Interviewer: The target is a DNA-binding ArsR family transcriptional regulator from Actinomycetota: MTEPHLHSPLPRGIDAEAAARLAAPFALLSDPSRLRIVYALVEAGPMCVSDIAATAGTGESATSHQLAKLRAAGVVRSERRGREIWYQLADAHIRLLLDVAAEHYLGENAAETR

The starting antibody Fv, numbered sequentially along its heavy (H:) and light (L:) chains, is: VH: QVQLVQSGSEVKKPGASVTVSCKASGYNLINSYIHWVRQAPGQGLEWIGWIQYRRGYTNYGQKFEDRVSMTRETSISTAYMELRSLRSDDTAVYYCLTQRARRGDYDAYWGQGTLVTVSS VL: DIQMTQSPSTLSASVGDRVTITCRASQTIGKYLAWYQQKPGKAPNILIYKASTLQNGVPARFSGGGSGTEFTLTISGLQPDDFATYYCQQYIIWDLTFGQGTKVEIK

Backbone model:
């Protein structure tokens, strides 16, 4: 027995497995120190640990630890170049996520163009 | 005023090497990437690779990575691209291009181009 | 690797025509797309960046559109100076890629 407006089925929501996959990058970006490191790579491109730390304003040991977490999650990748390990974003989509969030919550595009 | 000035045209024989230079003025390269792009006669633009000026890190297109070397000399604001084992199909105009990407903005400055002709 | 595909390869048009060039990316690049104009014997000149922002000094008859994977360059009221080759180029990653180019020729 249904009301007339209840004949139409409700839309299907995202399933639990898909929701978990989508949540993973947001969980990684929720840590401010990790976010500063990701932003350093977004803005300045591929760098070694010491340059990332200097750009992000974080300590080298903490930066190395956070890069290990980001690499394990597939957000960054690394390559040995001589005696240094060089990092870059593994996925351009992180940049796009950050752009949308920053525009909405910070207004950074309008402020930074000045 | 930003200006990228490249070295003059070159004529080379197959099997030789060429080095093209790119000197910047009015622009601090330390936080920039210098790209090299070539264009064969009547053809499109082909990316060769980049050098990160600060540390000299390089990344080359797969087609070129066994034949190309990119370097820079920080004291004179100059980047270099060497292409080895030249073939006739390496005949092209070679451009340097600086890039500073900021959030959504795109500053791109091109050198005037250097014609490299490879003929026997 | 992000591949850029332009169409058409060649376009014949008359002064005053409206022409549209299409560029497609193999994956989403947001709005990180530039358009260049190149005349024979010269380096490319940037026309548009961020998909739709005109570079200073570029005539208003040029416009850019699209985001994600599909982009257009439109010239409204083609002028003699506009007969040239046009390239799209992504810059969402540091490894740049260009479209194959579109040559705009006089009909």
């Amino acid at each position: 027995m249904t009301e007339p407006h209840l004949h139409s089925p409700l839309p299907r929501g995202i399933d639990a497995e898909a929701a978990a996959r989508l949540a993973a990058p947001f969980a990684l970006l929720s840590d401010p120190s990790r976010l500063r490191i990701v932003y350093a790579l977004v803005e300045a491109g591929p760098m070694c640990v010491s340059d990332i730390a200097a750009t992000a304003g974080t300590g080298e040991s903490a930066t190395s630890h956070q890069l290990a977490k980001l690499r394990a999650a597939g957000v960054v990748r690394s390559e040995r170049r001589g005696r240094e390990i060089w990092y870059q974003l593994a996925d351009a989509h992180i940049r796009l996520l950050l752009d949308v969030a920053a525009e909405h919550y910070l207004g950074e595009n309008a402020a930074e163009t000045r | 005023q930003v200006q990228l000035v490249q070295s003059g045209s070159e004529v080379k024989k197959p099997g030789a090497s060429v080095t093209v230079s790119c000197k910047a003025s009015g622009y601090n390269l330390i936080n920039s990437y210098i790209h090299w792009v070539r264009q064969a006669p009547g053809q499109g633009l082909e990316w060769i690779g980049w050098i990160q000026y600060r540390r000299g890190y390089t990344n080359y297109g797969q087609k070129f990575e066994d034949r190309v070397s990119m370097t820079r000399e920080t004291s004179i604001s100059t980047a270099y691209m060497e292409l080895r084992s030249l073939r006739s199909d390496d005949t092209a105009v070679y451009y340097c291009l600086t890039q500073r990407a900021r959030r959504g903005d795109y500053d791109a400055y091109w050198g005037q181009g250097t014609l490299v002709t490879v003929s026997s | 690797d992000i591949q850029m595909t332009q169409s058409p390869s060649t376009l014949s048009a008359s002064v005053g025509d409206r022409v549209t060039i299409t560029c497609r990316a193999s994956q989403t690049i947001g709005k990180y797309l530039a358009w260049y104009q190149q005349k024979p014997g010269k380096a490319p000149n940037i026309l548009i960046y961020k998909a739709s922002t005109l570079q200073n000094g570029v005539p208003a008859r040029f416009s850019g559109g699209g985001s994600g994977t599909e982009f257009t360059l439109t010239i409204s009221g083609l002028q003699p100076d506009d007969f040239a080759t046009y390239y799209c180029q992504q810059y969402i990653i540091w490894d740049l890629t260009f479209g194959q180019g579109t040559k705009v020729e006089i009909k």

Designer: All structures and binding effects here are computed predictions, not measurements.

Interviewer: The first variant swaps H:arginine 55 to phenylalanine, H:aspartate 105 to tryptophan, L:threonine 28 to isoleucine and L:tryptophan 94 to phenylalanine. What do they replace?

Designer: H:Arg55 forms salt bridges with target Asp51 and Glu84, H:Asp105 grazes Thr113, L:Thr28 meets His93, and L:Trp94 covers Ala44 through Pro46. Predicted binding is improved, making this the baseline. H:Phe55 lies against Met47 and Asp51, and H:Trp105 against Arg114, while the light-chain replacements touch less. Aromatic packing may help, but no swap is isolated.

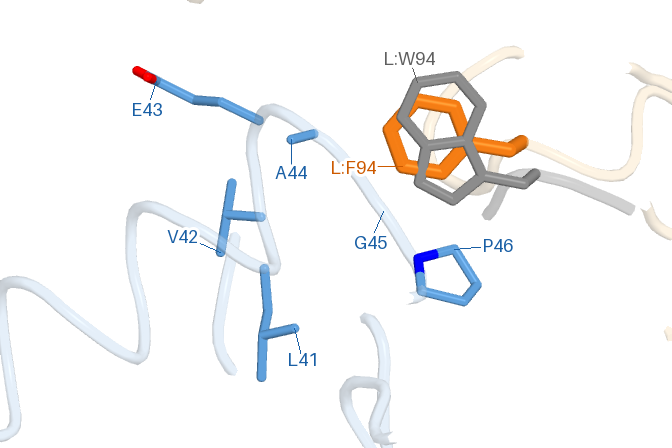
L:tryptophan 94 to phenylalanine near Ala44 through Pro46, with the old side chain gray, the new orange and the target blue. The close-ups each come from a single predicted structure, whose polar contacts are dashed; the discussion ignores those that don't recur across predictions.

Interviewer: What about H:glutamine 52 to glutamate with L:isoleucine 93 to valine?

Designer: H:Gln52 in CDR-H2 hydrogen-bonds to the target's Ala44 backbone; L:Ile93 skims Ala92. Predicted affinity falls sharply, and no reliable pose emerges. Glutamate cannot donate a hydrogen bond to a backbone carbonyl, which may matter, though either swap could be responsible.

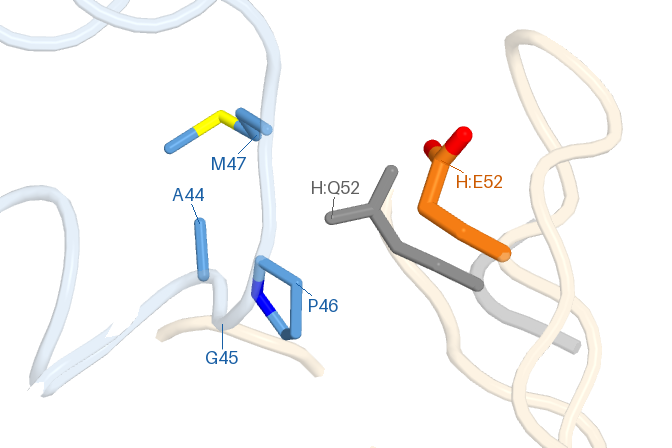
H:glutamine 52 to glutamate, overlaid on the earlier pose near Ala44 through Met47.

Interviewer: And H:arginine 102 to glycine?

Designer: This CDR-H3 arginine only brushes target Glu43, Arg95 and Glu112. Predicted binding is reduced. Glycine makes faint contact, while H:Arg103 loses its bond to Gly107 and H:Trp105 leaves Arg114, suggesting a loosened loop.

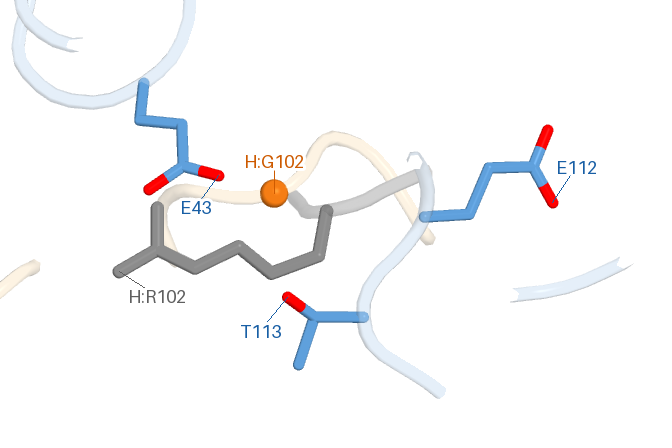
H:arginine 102 to glycine beside Glu43, Glu112 and Thr113.

Interviewer: How does H:tyrosine 57 to leucine fare?

Designer: The tyrosine rests on target Met47, Asp51 and Trp86, hydrogen-bonding to Asp51 and the Cys48 backbone. Predicted affinity falls. Leucine packs against Pro46, Arg81 and Trp86, but probably cannot make up for the lost hydrogen bonds.

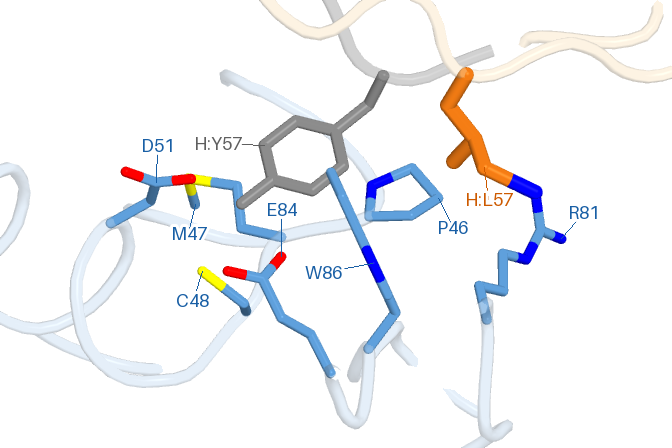
H:tyrosine 57 to leucine among Met47, Cys48, Asp51 and Trp86.

Interviewer: What about H:phenylalanine 55 to isoleucine?

Designer: The ring sits against target Met47 and Asp51. With isoleucine, predicted binding is reduced. It hardly reaches Asp51, and H:Tyr57 shifts its hydrogen bond from Asp51 to Glu84. Hydrophobicity alone seems insufficient here.

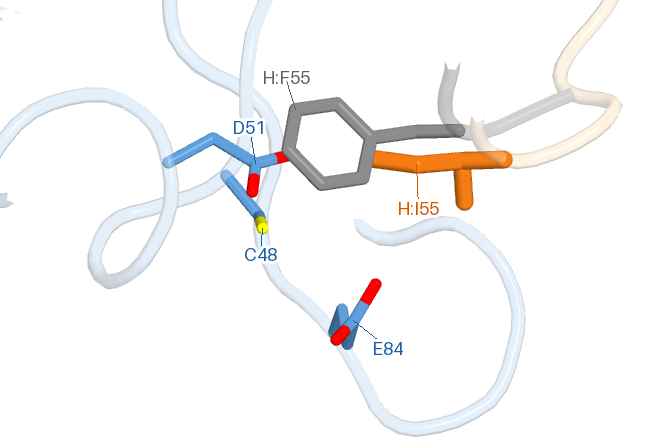
H:phenylalanine 55 to isoleucine near Cys48, Asp51 and Glu84, with the old binder overlaid on the new pose.

Interviewer: Suppose we combine H:tryptophan 50 to valine, H:tyrosine 109 to glutamate, L:glycine 30 to isoleucine and L:tyrosine 32 to methionine?

Designer: H:Trp50 packs against target Pro46, H:Tyr109 has no consistent contact, and L:Gly30 grazes Leu96. L:Tyr32 lies across Arg95, Leu96 and Asp99, hydrogen-bonding to the charged pair. Predicted binding is greatly reduced, with no trustworthy pose. Removing interface aromatics is a plausible cause, but the swaps cannot be separated.

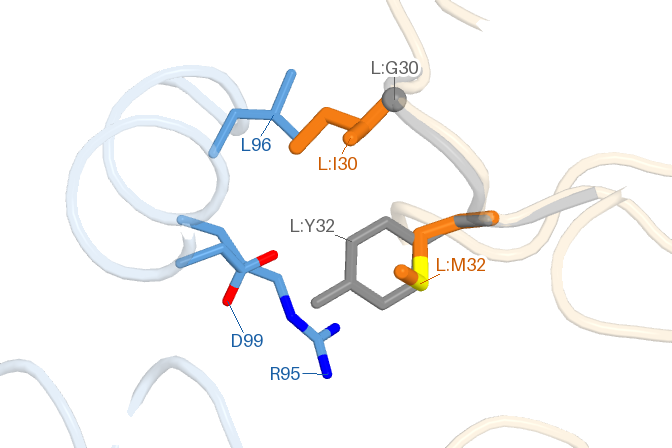
L:tyrosine 32 to methionine and L:glycine 30 to isoleucine, overlaid on the earlier pose near Arg95, Leu96 and Asp99.

Interviewer: And H:glycine 104 to aspartate?

Designer: The glycine just brushes target Asn109. Predicted affinity rises, and this becomes the baseline. Aspartate meets Glu108 and hydrogen-bonds to the Asn109 backbone, while H:Arg103 gains packing against Glu103. A better-seated CDR-H3 may outweigh repulsion from nearby Glu112.

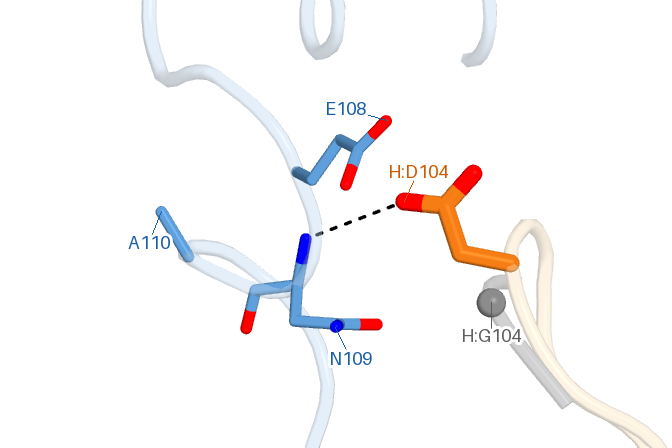
H:glycine 104 to aspartate beside Glu108, Asn109 and Ala110.

Interviewer: What happens with H:tyrosine 33 to phenylalanine plus H:threonine 58 to aspartate?

Designer: H:Tyr33 in CDR-H1 touches target Ala44 and hydrogen-bonds to its backbone; the H:Thr58 backbone bonds to Arg81. Predicted binding is improved, so both enter the baseline. Phenylalanine keeps the packing without the hydrogen bond, and aspartate retains the backbone bond while adding a salt bridge to Arg81. That bridge could explain the gain, though neither swap appears alone.

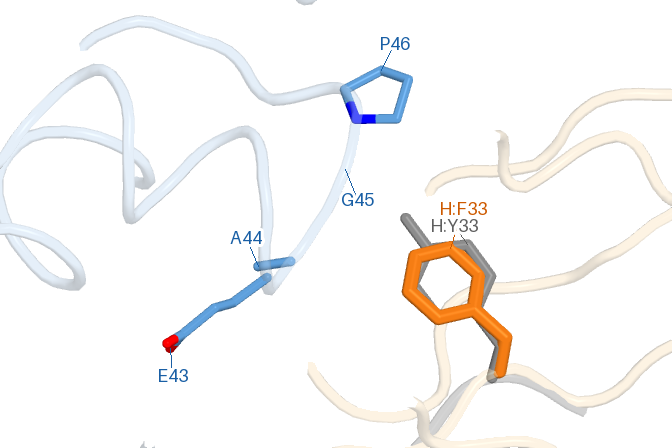
H:tyrosine 33 to phenylalanine beside Glu43 through Pro46.

Interviewer: What about L:tyrosine 32 to aspartate?

Designer: This CDR-L1 tyrosine still spans the target helix at Arg95, Leu96 and Asp99. Predicted affinity falls steeply. Aspartate gives up the packing and hydrogen bonds and puts negative charge beside Asp99; both effects probably hurt.

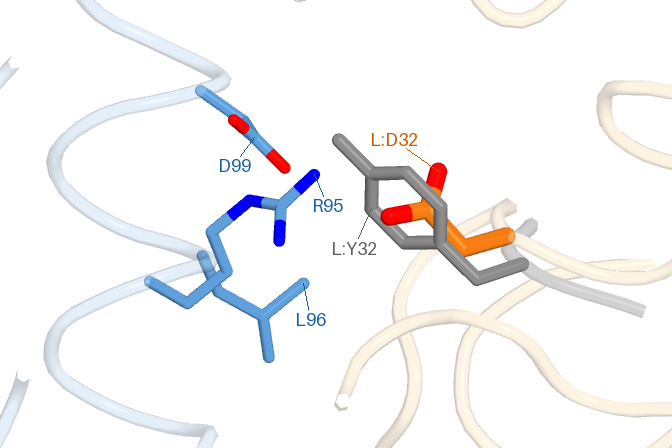
L:tyrosine 32 to aspartate facing Arg95, Leu96 and Asp99.

Interviewer: And H:aspartate 104 to asparagine?

Designer: In the current baseline, the aspartate sits near the like-charged target Glu108. Predicted binding is essentially unchanged, so aspartate stays. Asparagine hydrogen-bonds to the Glu108 backbone, and its own backbone bonds to Glu112, but H:Arg103 loses its packing against Glu103. The charge appears dispensable.

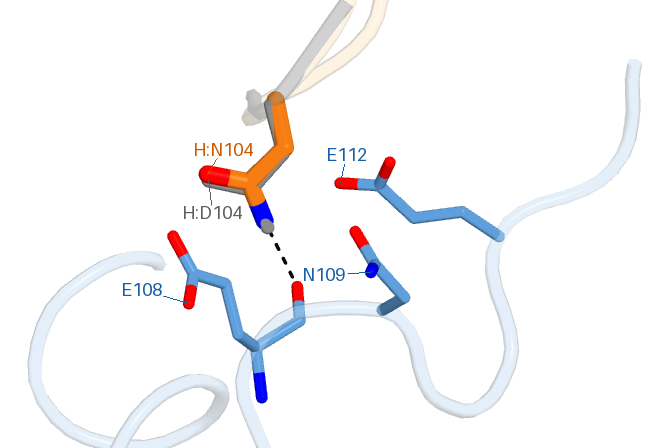
H:aspartate 104 to asparagine near Glu108, Asn109 and Glu112.

Interviewer: How about H:glutamine 52 to methionine with H:arginine 103 to asparagine?

Designer: H:Gln52 bonds to the target's Ala44 backbone. H:Arg103 lies along Asp99 and Glu103 and hydrogen-bonds to Gly107 and Glu112. There is a large fall in predicted affinity. Methionine settles against Gly45 and Met47 without the bond, and asparagine merely grazes Asn109. Either loss could be responsible.

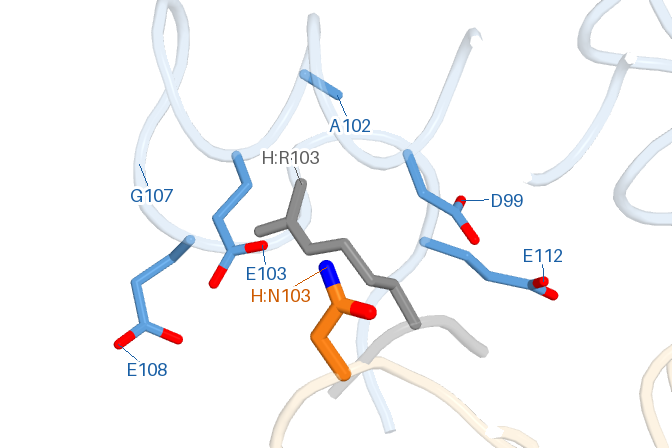
H:arginine 103 to asparagine near Asp99, Glu103, Gly107 and Glu112.

Interviewer: What if H:arginine 103 to asparagine accompanies H:phenylalanine 33 to arginine?

Designer: H:Arg103 starts with those same contacts, and H:Phe33 rests on target Ala44. Predicted binding is strongly reduced. H:Arg33 bonds to the Ala44 backbone, H:Gln52 loses its bond there, and asparagine finds no stable partner. The shared swap suggests that H:Arg103's reach and charge suit this acidic patch, without proving it.

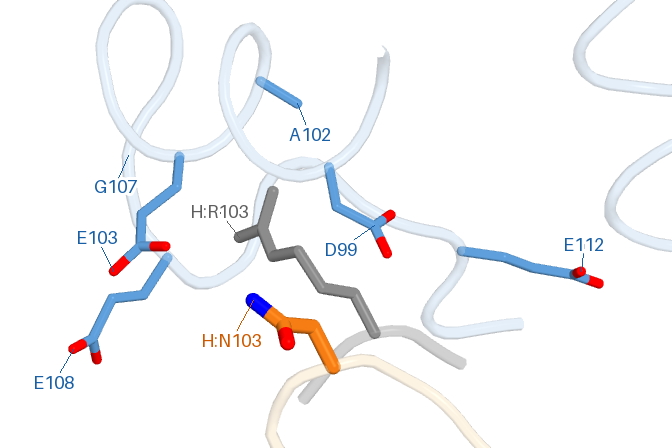
H:arginine 103 to asparagine beside Asp99, Ala102, Glu103 and Glu108.

Interviewer: Consider H:phenylalanine 33 to tryptophan, H:arginine 103 to lysine, L:isoleucine 29 to valine and L:tyrosine 32 to valine. What happens?

Designer: The heavy-chain residues contact target Ala44 and the acidic patch, respectively; L:Ile29 skims Leu96, and L:Tyr32 grips the helix. Predicted affinity falls a long way, leaving no dependable pose. Losing L:Tyr32 may be enough, so lysine cannot be judged separately.

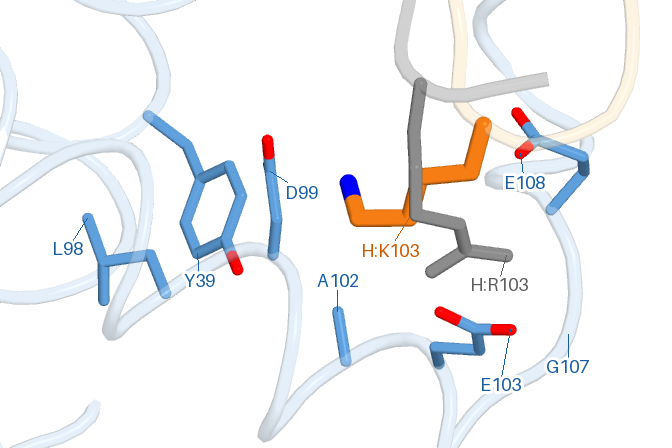
H:arginine 103 to lysine near Asp99, Glu103, Gly107 and Glu108.

Interviewer: And L:phenylalanine 94 to tryptophan?

Designer: This CDR-L3 phenylalanine rests on target Gly45. Predicted binding is about unchanged, and phenylalanine stays. Tryptophan lightly touches Leu41, Val42, Glu43 and Gly45, while L:Ile28 leaves His93 and H:Arg102 loses a salt bridge to Glu43. Either ring seems tolerated.

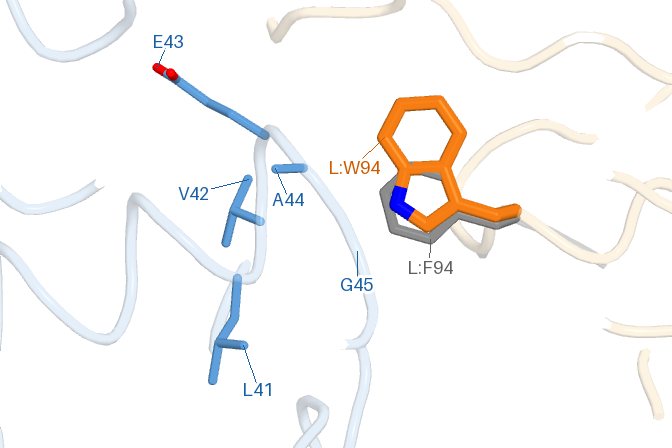
L:phenylalanine 94 to tryptophan beside Leu41 through Gly45.

Interviewer: Which design comes out best overall?

Designer: The baseline carrying H:Phe33, H:Phe55, H:Asp58, H:Asp104, H:Trp105, L:Ile28 and L:Phe94. Its predicted binding is greatly improved over the start, with a confidently modelled interface: VH: QVQLVQSGSEVKKPGASVTVSCKASGYNLINSFIHWVRQAPGQGLEWIGWIQYRFGYDNYGQKFEDRVSMTRETSISTAYMELRSLRSDDTAVYYCLTQRARRDWYDAYWGQGTLVTVSS VL: DIQMTQSPSTLSASVGDRVTITCRASQIIGKYLAWYQQKPGKAPNILIYKASTLQNGVPARFSGGGSGTEFTLTISGLQPDDFATYYCQQYIIFDLTFGQGTKVEIK

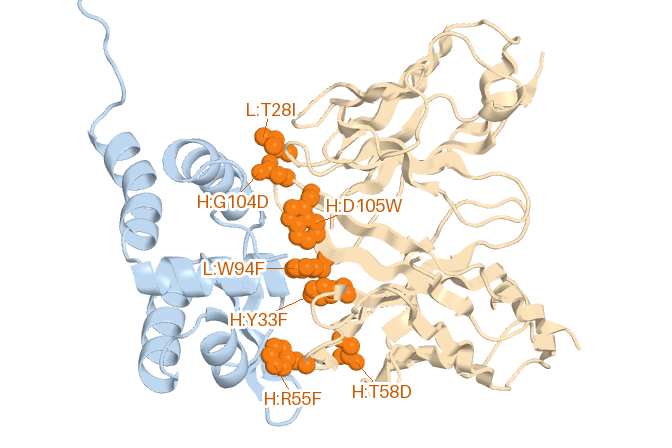
The whole final complex, with the target pale blue, the binder pale orange and side chains differing from the start as orange spheres.

Interviewer: So what does this target want from a binder?

Designer: Around target Ala44 through Asp51, the predictions favor phenylalanine at H:55 and hydrogen-bonding tyrosine at H:57. On the Arg95 to Asp99 helix, they favor tyrosine at L:32. CDR-H3 does well with arginine at H:102 and a small polar residue at H:104, while L:94 accepts phenylalanine or tryptophan.

Combined swaps give more tentative support for aromatics at H:33, H:50 and H:105, a hydrogen-bond donor at H:52, aspartate at H:58 facing Arg81, and arginine at H:103 along the acidic patch. The predictions argue against aliphatic replacements for the rings at H:55 and H:57, glycine at H:102, and an acid at L:32 facing Asp99.